A helical surface that mixes tyrosines and leucines with threonines, glutamates and a histidine poses an awkward problem: a binder must cover the greasy parts without stranding the polar groups between them. Here that surface belongs to a bacterial DUF4911 domain-containing protein, and the binder is a 113-residue nanobody. All structures and binding effects described here are computed, not measured.

Target: METLKILYRIPSQYIAYLKTTIESYDGMAVVTTVDPQAALVELKVSPGCETLIHELLDHLTIYENIPLTRIVRPGPNQP

Starting nanobody: EVQLVESGGGVVQPGGSLRLSCVASRISSRGLLMAWYRQTPGNQRDWLATIHINGITRYADSVKGRFTVSRDNAKNTVYLQMNSLRPEDTALYYCRDVLRGYWGQGTLVTVSS

In silico complex, binder last:
Amino acid sequence: METLKILYRIPSQYIAYLKTTIESYDGMAVVTTVDPQAALVELKVSPGCETLIHELLDHLTIYENIPLTRIVRPGPNQP
Amino acid sequence: EVQLVESGGGVVQPGGSLRLSCVASRISSRGLLMAWYRQTPGNQRDWLATIHINGITRYADSVKGRFTVSRDNAKNTVYLQMNSLRPEDTALYYCRDVLRGYWGQGTLVTVSS
């Protein structure tokens, strides 16, 4: 299985919380800040952890009211 | 198997305090994110507080400053300290293993004079 890469926009005040929360769960995913001014982060999700990541992100958005917006990248051949 | 058992509910006067406990009978790999919710009849469950295995916490605005979530990892127990209780805090209180989706059975808190 391949690593899933998902791009999100999140207000900058929550980036540290998101990163700490996700990375406290050994091997589930890695959070990389892509552009701090544009509030963009990338999640590299380990194979088999996709459902766990979605449950966590749903909890953050639905219950904790942290606005996460998935960003769909243009086609697979981007430079 | 994993079971979540809430306890510590009861009847208390306004302004009083209660401490709820949530004990997991067995924590496998996913008791790392625990949260407290409450529900009144005819309504959806409302989130109150979250606690991570490393001690990081968040609170809903409605309870911030009055409720404190904590955990004792050696006992597989999560606590909710509720202070300055109000009649509108009357509800069935649940803990949840968020990543596994498990809910406890709930413990009833009644705040009335």

Numbering runs sequentially along each chain, with no antibody scheme. At the start, the nanobody's CDR2 loop meets target Y17, T20, T21, H59 and E64. CDR1 and CDR3 both reach target Y25, while framework residues Y37 and W47 rest on target Y63. Each mutant is made from the incumbent, the best design so far, and compared with it. Swaps are always in the nanobody.

## Mutant 1

Under S28->A and H52->R, predicted affinity goes down. S28 in CDR1 has no steady contact, whereas H52 in CDR2 hydrogen-bonds to target Y17 and lies against Y17 and T21. The mutant yields no reliable pose, so its contacts are unknown. A long, charged arginine may fit poorly here, but the swaps are not separated.

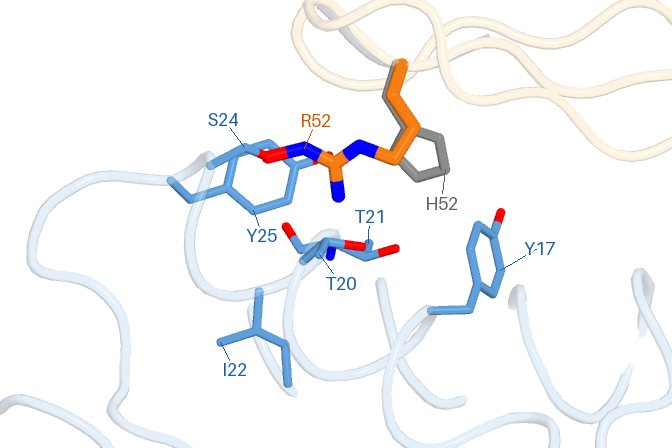
H52->R near target Y17, T21 and Y25, with the old side chain gray, the new one orange and target residues blue. In every panel, a dashed line is a polar contact in that particular model; the description keeps to bonds found in a majority of the models.

## Mutant 2

The R58->W variant shows far poorer predicted binding. R58 in CDR2 lies along target Y17, E64 and I66, forms a salt bridge with E64 and hydrogen-bonds to its backbone. With tryptophan, no dependable pose emerges. The bulky ring probably makes a poor partner for that glutamate.

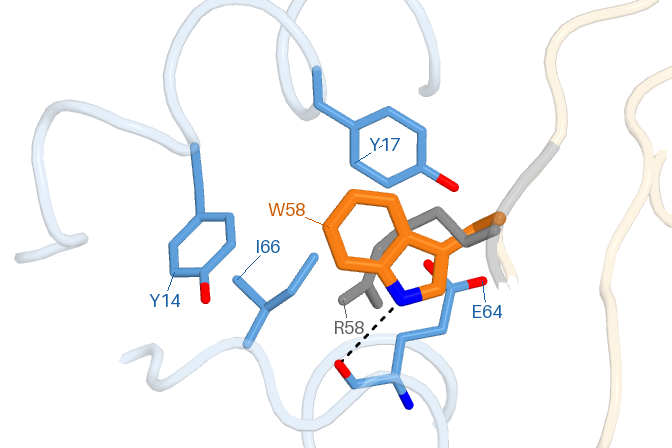
R58->W near target Y17, E64 and I66.

## Mutant 3

The CDR3 pair R96->F and L99->M is predicted to be strongly affinity-lowering. R96 only grazes target Y63, while L99 sits against target Y25 and L56. One swap removes a charge and the other makes a branched side chain flexible. Without a trustworthy pose, neither can be singled out, and the incumbent stays.

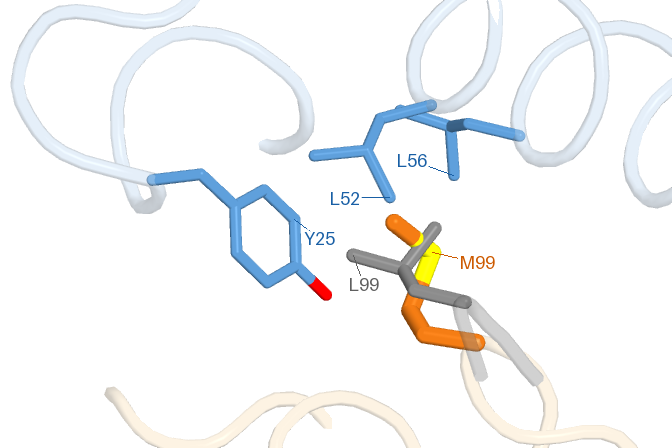
L99->M near target Y25, L52 and L56.

## Mutant 4

Versus the incumbent, the variant with L33->F and H52->D is predicted to be the weaker binder. L33 in CDR1 just brushes target Y25, L56 and H59, and H52 works on target Y17 and T21. The model cannot place the mutant with confidence. Aspartate may be costly to bury beside these uncharged residues, although the phenylalanine arrives with it.

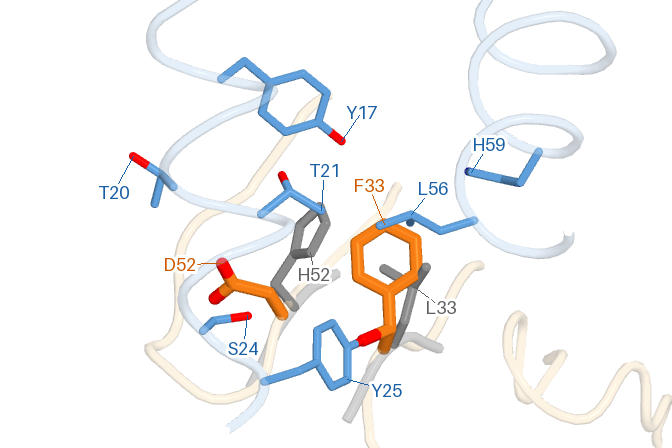
L33->F and H52->D near target Y17, T21, Y25, L56 and H59.

## Mutant 5

With L33->I and R58->T, predicted affinity is severely compromised. L33 has little contact to lose, but R58 anchors target E64, and the mutant has no convincing pose. Threonine is polar yet may be too short to reach the glutamate. The isoleucine could also contribute.

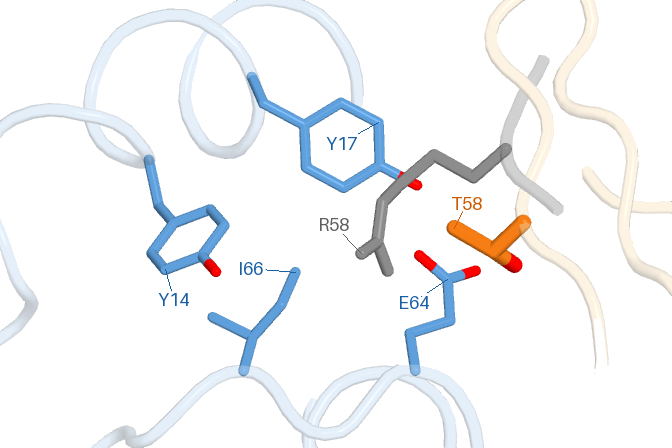
R58->T near target Y17, E64 and I66.

## Mutant 6

The CDR1 pair L33->I and A35->N is worth a look, because it is predicted to impair binding. Both original residues only skim the target, A35 at target H59, yet the pose becomes uncertain. The old contacts do not explain this.

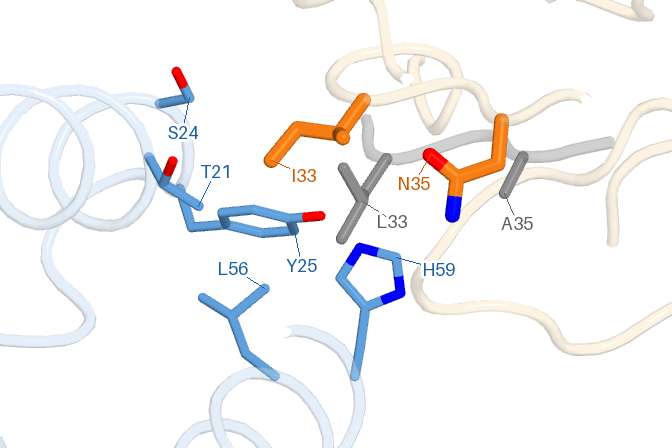
L33->I and A35->N near target Y25, L56 and H59.

## Mutant 7

Under G31->L and L99->G, predicted affinity goes up. Position 31 in CDR1 has no steady contact before or after. Position 99 gives up its packing against target Y25 and L56 and instead hydrogen-bonds to Y25 through its backbone, while nanobody R96 gains a salt bridge with target E55. Glycine may let CDR3 settle differently, though neither swap is tested alone. Both pass into the new incumbent.

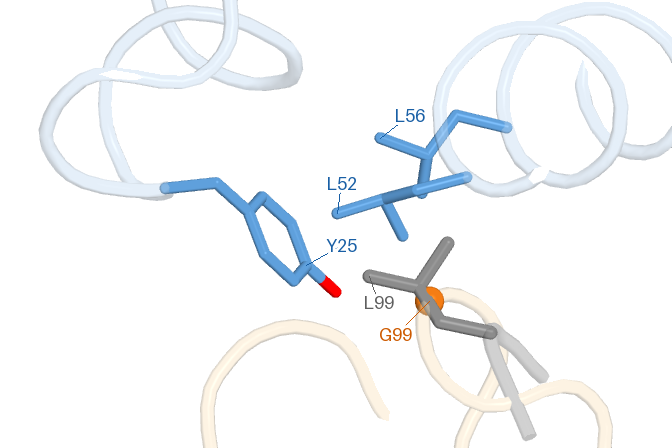
L99->G near target Y25, L52 and L56.

## Mutant 8

The H52->N variant shows better predicted binding. Histidine's contacts with target Y17 and T21 give way to hydrogen bonds from asparagine to target T20 and T21. Nanobody L33 now leans on target T21 and V98 on target L56, and nanobody R30 pairs with target D26. A compact, neutral amide can both donate to and accept from threonine hydroxyls, which may be why it suits a spot where mutants carrying arginine or aspartate fare worse. This mutant becomes the incumbent.

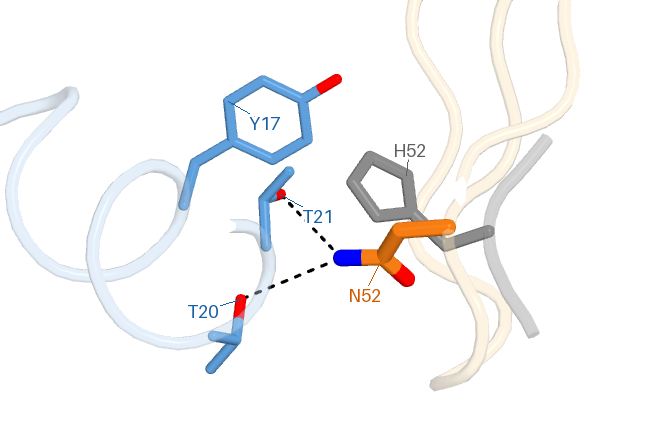
H52->N near target Y17, T20 and T21.

## Mutant 9

The combination A35->V, I56->E and G99->Q is predicted to be affinity-lowering. V35 presses on target H59, which alanine hardly reaches. E56 keeps the isoleucine's contact with target Y17 and adds T20, and Q99 lies against target Y25 and L52. However, nanobody N52 loses both threonine hydrogen bonds, and R30 loses its salt bridge. The added packing apparently does not repay those losses.

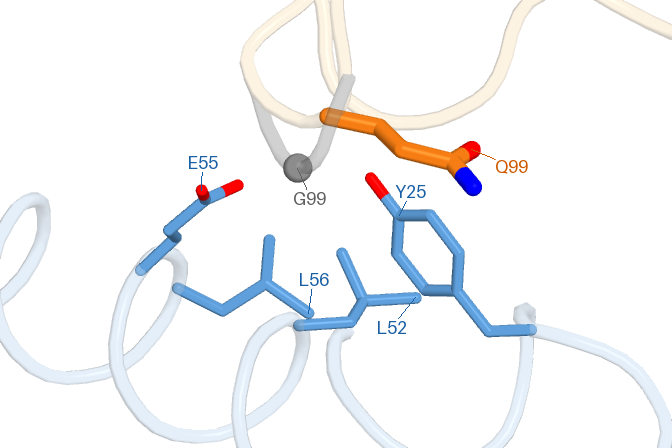
G99->Q near target Y25, L52, E55 and L56.

## Mutant 10

Versus the incumbent, the L32->A variant is predicted to bind more weakly. L32 in CDR1 rests on target Y25, and alanine touches both S24 and Y25. Nanobody W47 also gains contact with target H59, and D97 a hydrogen bond to Y25. These gains do not explain the drop; plausibly, a methyl group covers the tyrosine less well than leucine does.

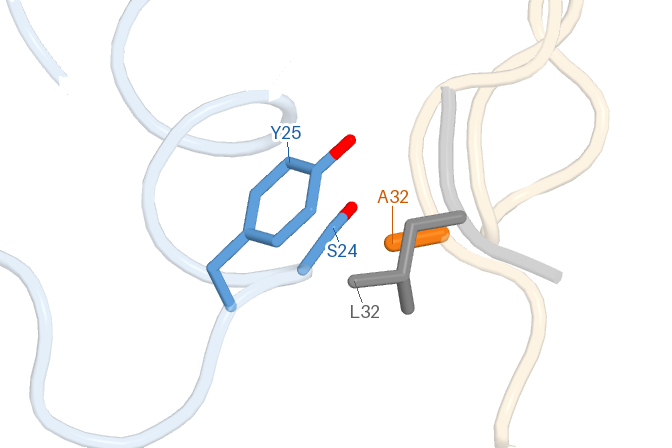
L32->A near target S24 and Y25.

## Mutant 11

For L33->I with R100->F, predicted affinity is compromised. L33 lies against target T21 and Y25 and hydrogen-bonds to Y25 through its backbone. Isoleucine adds target S24 but lacks that bond, while position 100 in CDR3 has no steady contact either way. Nanobody N52 loses its bond to target T20, and R30 its salt bridge. All three mutants carrying I33 fall short, hinting that branching near the backbone fits badly, though it never appears alone.

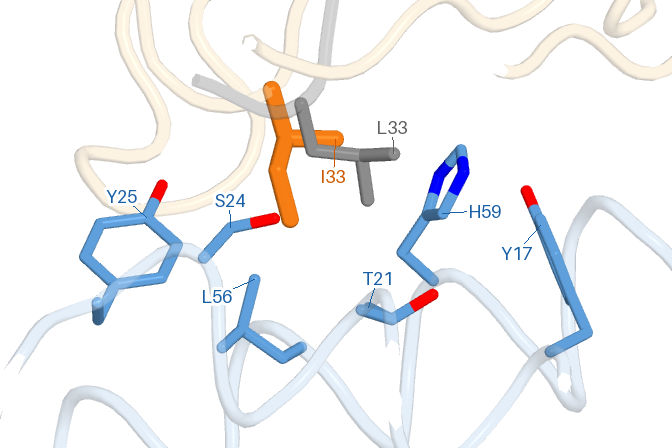
L33->I near target T21, S24 and Y25.

## Mutant 12

S28->T is worth a look, because it leaves predicted binding about the same. Neither side chain steadily touches the target, so an extra methyl probably matters little, although nanobody V98 slips off target L56. The incumbent keeps its serine.

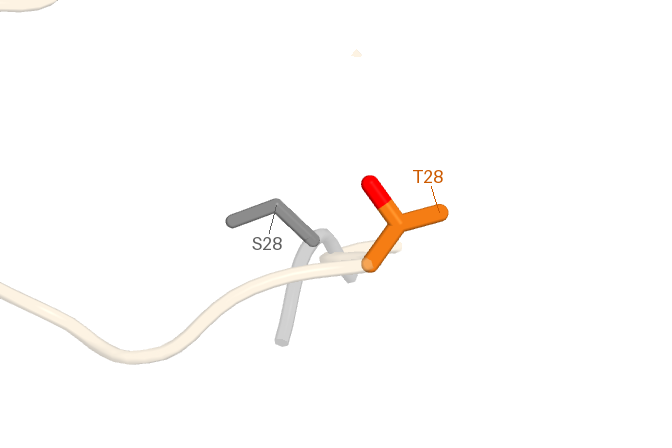
S28->T, with no target residue close enough to draw.

## Mutant 13

Under L33->N, predicted affinity goes down. Asparagine still touches target T21 and Y25, and hydrogen-bonds to the T21 backbone and to Y25. Meanwhile nanobody N52 loses its bond to T21, and T50 its packing against target E64. Position 33 seems to need hydrophobic surface more than extra polar bonds.

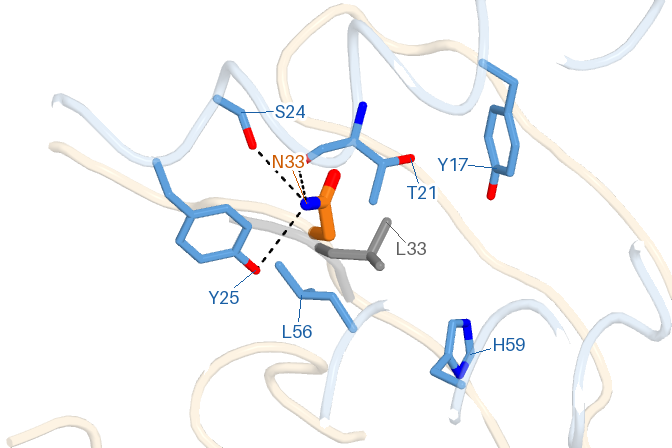
L33->N near target T21 and Y25.

## Mutant 14

The variant with L33->F and T50->V shows better predicted binding. Phenylalanine keeps leucine's contacts, including the backbone bond to target Y25, and extends to target Y17, L56 and H59. In CDR2, valine trades threonine's hydrogen bonds to target H59 and E64 for packing against H59. Nanobody D97 and G99 gain bonds to Y25, while R30 loses its salt bridge and Y37 a bond to H59.

The ring appears to fill a hollow between the helices, though the credit is shared with valine. F33 also appears in mutant 4, so that setback may reflect the aspartate or the earlier background. Both swaps join the incumbent.

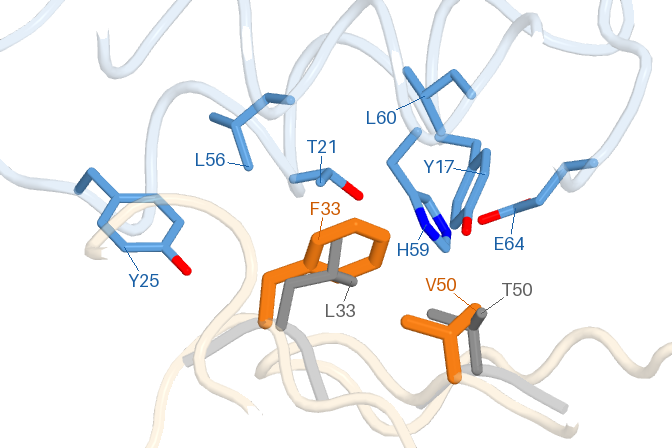
L33->F and T50->V near target Y17, Y25, L56, H59 and E64.

## Mutant 15

The combination R58->N, R96->W and G99->P is predicted to be affinity-enhancing. N58 gives up arginine's salt bridge and wider reach but still hydrogen-bonds to target E64, so a positive charge is not essential here. W96 loses the salt bridge to target E55 and makes no steady contact. P99 replaces glycine's backbone bond with packing against target Y25, L52 and L56. Nanobody F33 also reaches target L60, while N52 loses its bond to target T20.

Proline may stiffen CDR3 while covering that greasy patch, but no swap is isolated. All three are carried forward.

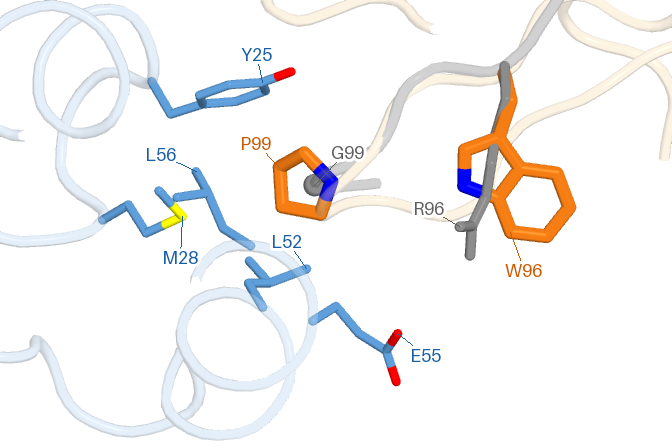
G99->P and R96->W near target Y25, L52, E55 and L56.

## Mutant 16

Versus the incumbent, the variant with V50->L, I53->V and R100->K is predicted to be a much weaker binder. In the incumbent, V50 fits against target H59 and E64, I53 against target S24, and R100 against target Y25. These conservative-looking swaps leave no reliable pose. Leucine may crowd position 50, or the two smaller side chains may give up useful contact.

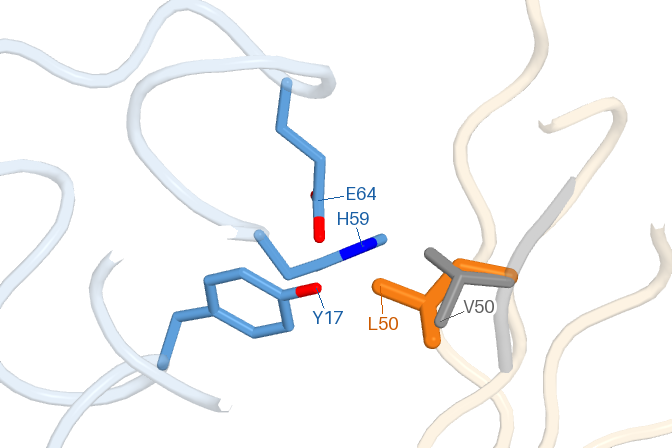
V50->L near target Y17, H59 and E64, with the variant laid onto the earlier design's pose.

## What the target wants

Mutant 15 is the best design overall, with a confidently modelled interface and far better predicted binding than the start. It carries G31->L, L33->F, T50->V, H52->N, R58->N, R96->W and L99->P.

Final nanobody: EVQLVESGGGVVQPGGSLRLSCVASRISSRLLFMAWYRQTPGNQRDWLAVININGITNYADSVKGRFTVSRDNAKNTVYLQMNSLRPEDTALYYCWDVPRGYWGQGTLVTVSS

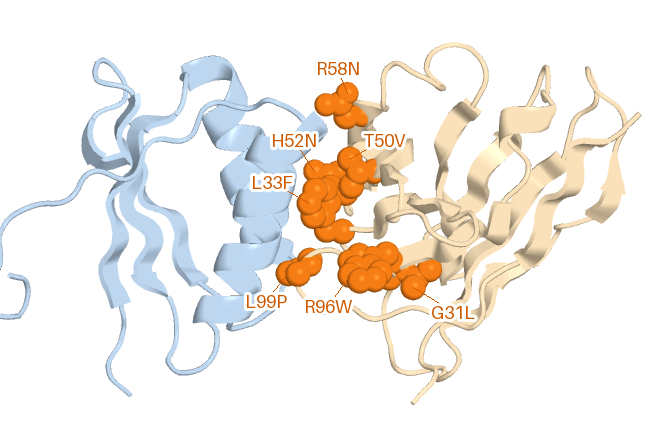
The final complex, with the target pale blue, the binder pale orange and side chains that differ from the start as orange spheres.

The predictions favor a hydrophobic center with neutral hydrogen-bonding groups around it. An aromatic ring at nanobody position 33 spans target Y17, T21, Y25, L56, H59 and L60. Target Y25 is enclosed by nanobody L32, D97, P99 and R100, with the compact proline also covering target L52 and L56. Valines at 50 and 98 meet target H59, and framework Y37 and W47 cover target Y63. At the edges, the models favor a small amide at 52 for target T21 and a hydrogen-bond donor at 58 that can reach target E64.

They disfavor shrinking L32, asparagine at 33 and tryptophan at 58. With less certainty, because other swaps come along, they also disfavor a charge at 52, isoleucine at 33, threonine at 58, leucine at 50 and longer flexible side chains at 99.